# Side-chain substitutions in a minibinder for an NAD-dependent epimerase/dehydratase

The target was an NAD-dependent epimerase/dehydratase family protein from Pseudomonadota.

Target sequence: DPVDHPVSLYAATKKANELMAHTYSHLYGLPTTGLRFFTVYGPWGRPDMAYFSFTRAVLEGRPIQVFNHGKMKRDFTYIDDIVEGVLRVLDKPATPENAGGPPYRIFNIGNHDPVPLMDFIGCIEQALGREAIKEFLPMQDGDVPATYASTEALHRWVGFAPSTPLKDGIDRFVRWYREYHRA

Starting binder sequence: QSSKIPQQLILVFFEDKELTKEQSEQNLEALKNELIKRLKETPGAEHKIPIIENMEVIFYPKQ

All structures and outcomes described here were computed, so they are plausible predictions that no measurement has confirmed.

## Trial 1: Phe14Leu/Gln26Ile

Phe14, in the binder's first strand, rested against target Arg36, while Gln26, in its first helix, hydrogen-bonded to target Arg46. The variant's predicted affinity matched that of the parent sequence (the best design so far), which was kept.

Leu14 touched target Phe38 instead, and Ile26 made no lasting contact, suggesting that neither original interaction was essential.

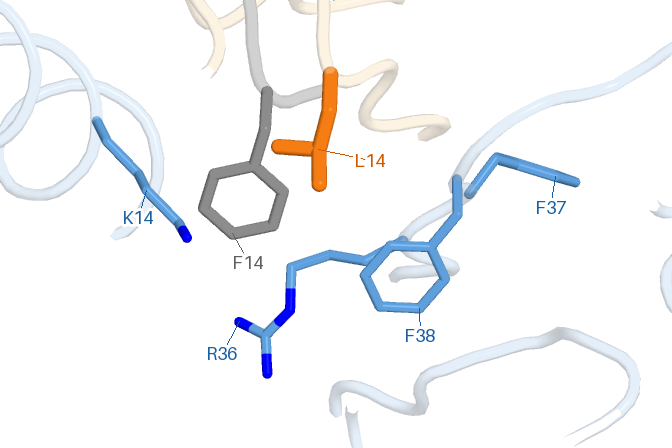
Phe14Leu, with the old side chain in gray, the new one in orange, and target Lys14, Arg36, Phe37 and Phe38 in blue. The close-ups each come from a single predicted structure, whose polar contacts are dashed; the text goes by what most predictions agree on, which may be fewer bonds.

## Trial 2: Gln8His/Ile10Tyr

Binder Gln8, in a loop, hydrogen-bonded to target Thr32, and strand residue Ile10 touched target Thr32 and Tyr104. No effect on affinity was predicted, and the parent sequence stayed.

His8 lost that hydrogen bond, while Tyr10 gained one to target Tyr104. Both kept their backbone hydrogen bonds to the target, which may have mattered more than the side chains.

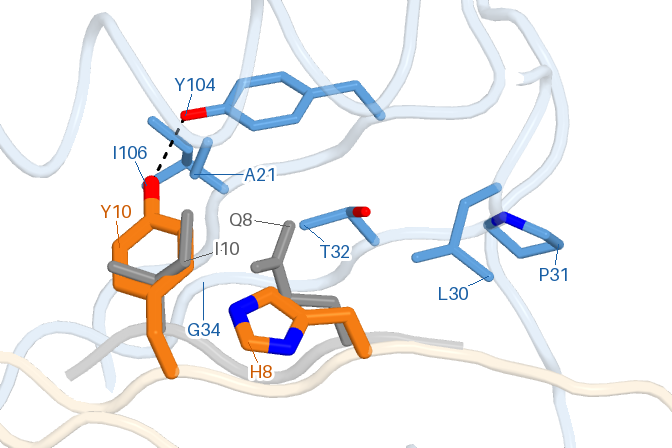
Gln8His/Ile10Tyr beside target Leu30, Pro31, Thr32 and Tyr104.

## Trial 3: Asp16Thr/Ile58Val

Binder loop residue Asp16 had no regular partner, while Ile58, in the second strand, touched target Asn17. In silico, affinity was on par with the parent sequence, and neither substitution was kept.

Thr16 also stayed free, and the shorter Val58 only grazed Asn17, so that contact probably contributed little.

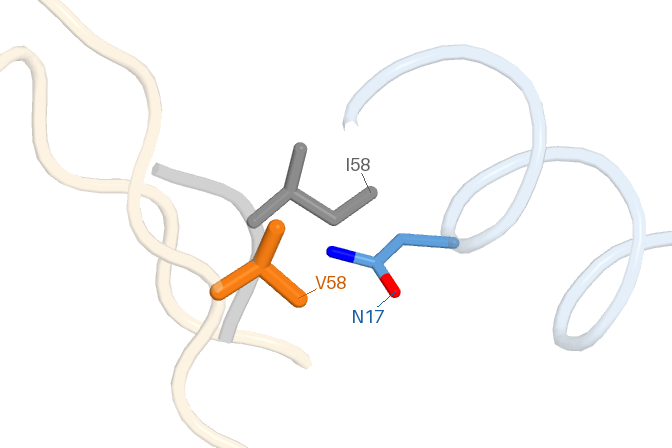
Ile58Val beside target Asn17.

## Trial 4: Glu34Leu

Glu34, in the binder's first helix, lay against target Trp44 and Ile79. With Glu34Leu applied, binding was predicted to strengthen, and this variant became the parent sequence.

Leu34 settled against target Ile79 and Val83, while binder Phe13 gained contacts with target Val40 and Trp44. Leucine probably suited this hydrophobic patch better than a charged group, which is costly to remove from water.

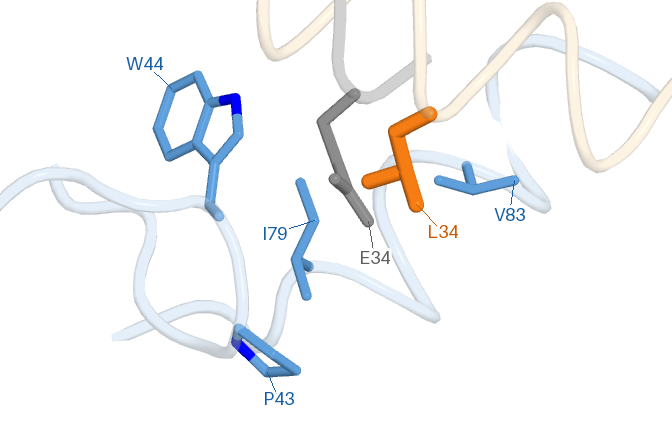
Glu34Leu among target Pro43, Trp44, Ile79 and Val83.

## Trial 5: Ser24Gln

Ser24, in the binder's first helix, just brushed target Tyr10. The substitution produced unaltered binding in the model and was not carried forward.

The longer Gln24 hydrogen-bonded to Tyr10, but binder Glu56 lost polar contacts with target Lys14 and Asn17, possibly offsetting any gain.

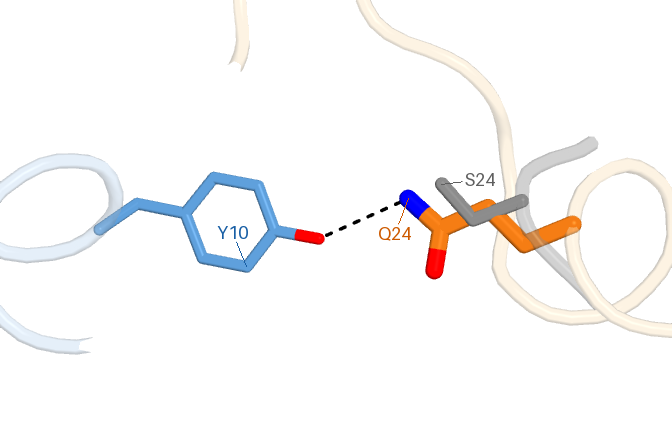
Ser24Gln near target Tyr10.

## Trial 6: Asn27Asp

Asn27, in the same binder helix, hydrogen-bonded to target Arg46. The variant came out level in predicted affinity, leaving the parent sequence in place.

Asp27 formed a salt bridge with Arg46 and touched target Trp44. The binder also shifted, with Phe13 replacing Val12 as the backbone partner of target Phe37, so the salt bridge's own value was unclear.

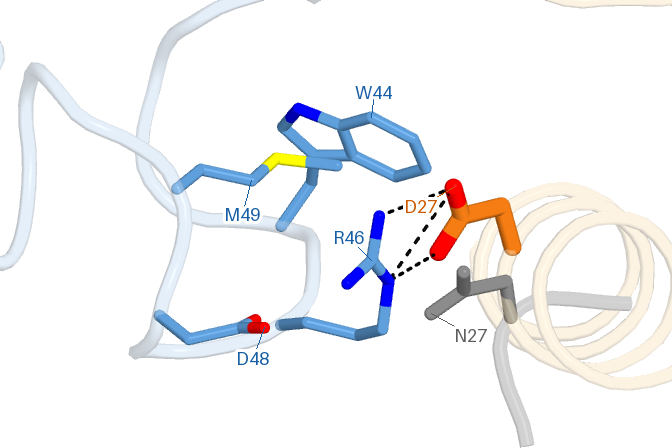
Asn27Asp with target Trp44, Arg46, Asp48 and Met49.

## Trial 7: Asn27Glu/Arg38Lys

Binder Asn27 bonded to target Arg46, and Arg38, further along the helix, touched target Val83. The pair had no expected effect on affinity and was dropped.

Glu27 lay against Arg46 without a salt bridge, while Lys38 touched target Val83 and Leu87. Lysine's hydrocarbon stem could plausibly stand in for arginine's.

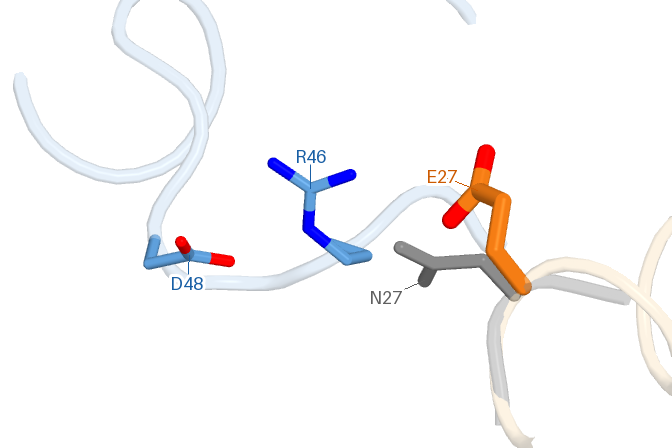
Asn27Glu near target Arg46 and Asp48.

## Trial 8: Leu34Ile

Binder helix residue Leu34 sat against target Ile79 and Val83. The variant's computed affinity was comparable to that of the parent sequence, so leucine stayed.

Ile34 touched target Trp44 instead. Hydrophobic character appeared to matter more here than exact shape.

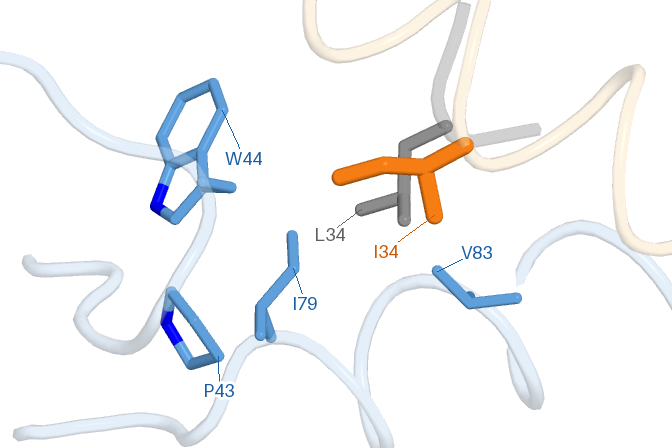
Leu34Ile among target Pro43, Trp44, Ile79 and Val83.

## Trial 9: Glu18Ser

Binder loop residue Glu18 made only glancing contact with target Ser8. With serine in its place, binding was expected to persist unchanged, and the parent sequence was retained.

Ser18 skimmed target Gln140, so one marginal contact seemingly replaced another.

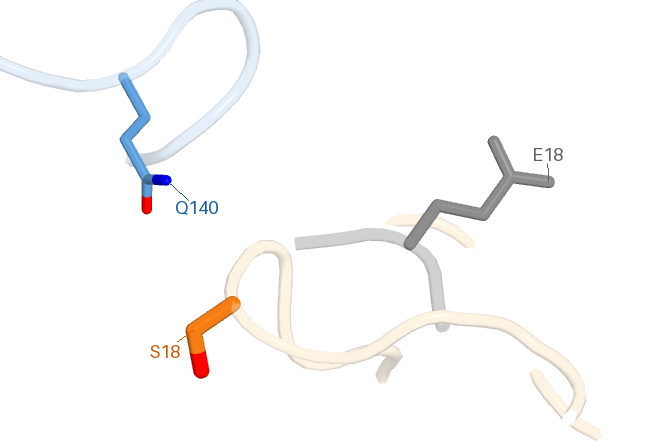
Glu18Ser near target Gln140, with the old binder overlaid on the new pose.

## Trial 10: Asn27Gln

This substitution lengthened binder Asn27, the helix residue bonded to target Arg46. It produced about the same predicted binding and was not kept.

Gln27 touched target Trp44 and Arg46 without the hydrogen bond, suggesting that the bond was dispensable.

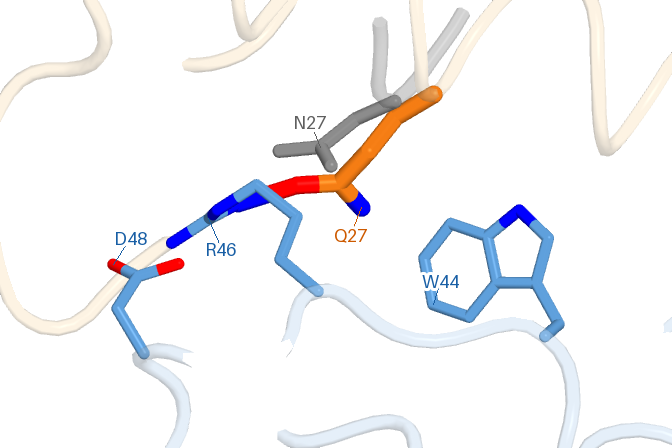
Asn27Gln beside target Trp44, Arg46 and Asp48.

## Trial 11: Glu15Tyr/Asn27Tyr

Both binder residues engaged target Arg46, loop residue Glu15 through a salt bridge and Asn27 through a hydrogen bond. The variant showed a loss of predicted affinity, and the parent sequence stood.

Tyr15 found no stable partner, Tyr27 lay against target Trp44 and Arg46, and binder Phe13 lost contact with Trp44. Losing both polar links to Arg46 may have hurt, as may the added bulk, but neither substitution was tested alone.

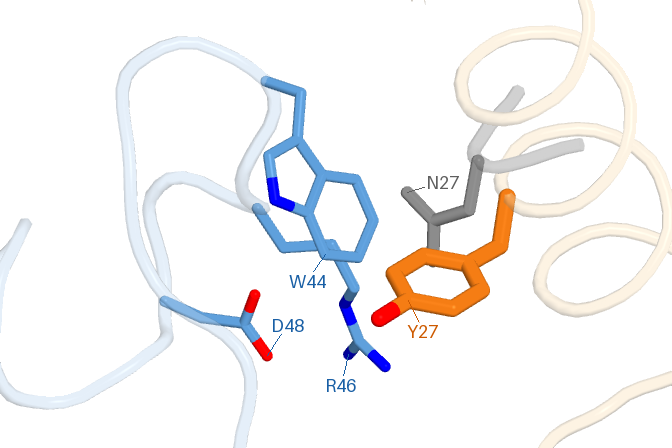
Asn27Tyr beside target Trp44, Arg46 and Asp48.

## Trial 12: Ile5Tyr/Phe14Leu

Binder loop residue Ile5 grazed target Pro31, while strand residue Phe14 touched target Arg36 and Phe38. No effect on affinity was expected, and neither substitution was retained.

Tyr5 made no consistent contact. Leu14 kept the Phe38 contact and a backbone hydrogen bond to target Phe37, so an aromatic ring again seemed unnecessary there.

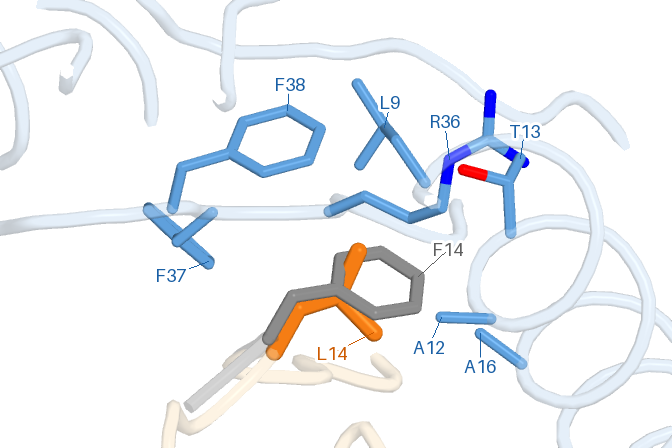
Phe14Leu with target residues including Thr13, Arg36, Phe37 and Phe38.

## Trial 13: Ser24Ala

Binder helix residue Ser24 was only just within reach of target Tyr10. In silico, the variant was on par with the parent sequence, which remained in place.

Ala24 had no persistent contact. With serine, glutamine and alanine faring alike, this position appeared to contribute little.

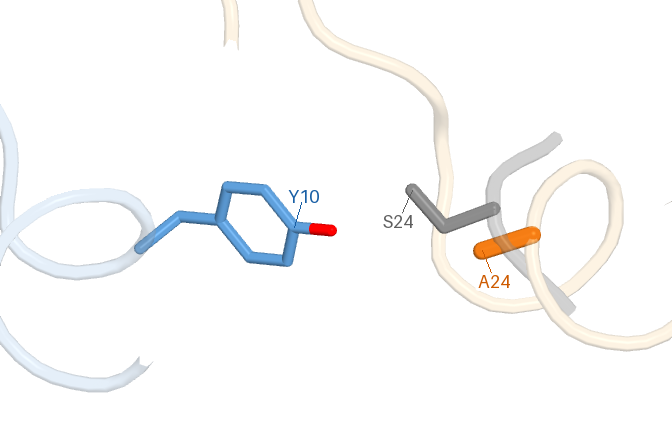
Ser24Ala near target Tyr10.

## Trial 14: Phe13Tyr/Ile51Ser

Binder strand residue Phe13 touched target Phe37, Val40 and Trp44, while Ile51, in the second helix, rested on target Leu90. With both substitutions applied, binding was predicted to strengthen, and the variant became the parent sequence.

The binder shifted. Tyr13 now lay against target Glu18, Gly34 and Arg36, with backbone hydrogen bonds to target Leu35 and Phe37, while Ser51 scarcely reached Leu90. Binder Gln8 took over Gln7's contacts with target Pro31 and Leu90, suggesting that the strand had slid by one residue.

Tyrosine may have suited its more polar surroundings, or the smaller serine may have allowed the move. Neither could be credited separately.

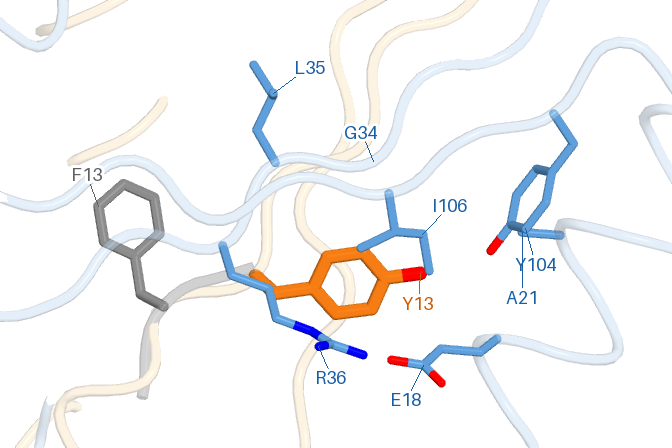
Phe13Tyr with target Glu18, Gly34, Leu35, Arg36 and Tyr104.

## Trial 15: Glu15Ile

In the new parent sequence, binder loop residue Glu15 formed a salt bridge with target Arg36, bonded to the backbone of target Phe37 and touched target Phe38. The substitution produced far weaker predicted binding and was discarded.

Ile15 held no lasting contact, and the binder shifted again, with Gln7 reclaiming its former contacts from Gln8. Glutamate had probably anchored the new strand alignment through a charge pairing that isoleucine could not supply.

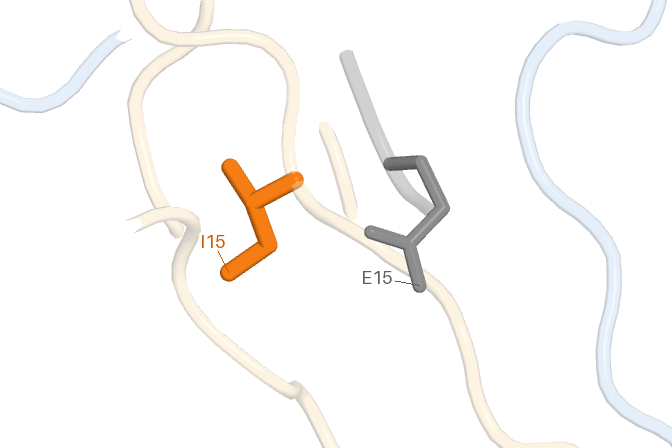
Glu15Ile, with the old binder overlaid on the new pose and no target residue close enough to draw.

## What the predictions favored

The best design overall carried Phe13Tyr/Glu34Leu/Ile51Ser. It ranked far above the start in predicted binding, and its interface was modelled with confidence.

Final binder sequence: QSSKIPQQLILVYFEDKELTKEQSEQNLEALKNLLIKRLKETPGAEHKIPSIENMEVIFYPKQ

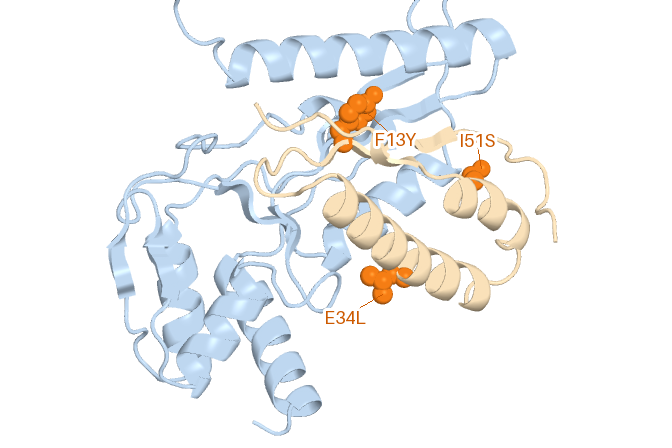
The final complex, with the target in pale blue, the binder in pale orange and the side chains that differ from the start as orange spheres.

The predictions favored a binder strand paired with the target's backbone from Pro31 to Phe37, through binder positions 9, 11 and 13 and loop position 15. The best arrangement combined tyrosine at 13 with serine at 51, and kept glutamate at 15 opposite target Arg36.

Alongside the strand, binder Leu31, Leu34, Leu35 and Leu39 covered the hydrophobic face of the target helix from Ile79 to Leu90. Position 34 favored an aliphatic side chain, either leucine or isoleucine. Binder positions 18 and 24 were tolerant, as was 27 toward amides and acids, and new polar contacts at 24 or 27 brought no predicted gain.

The predictions argued against placing glutamate on the hydrophobic patch at binder position 34, against tyrosines at both 15 and 27, and most strongly against trading the acidic side chain at 15 for a hydrophobic one.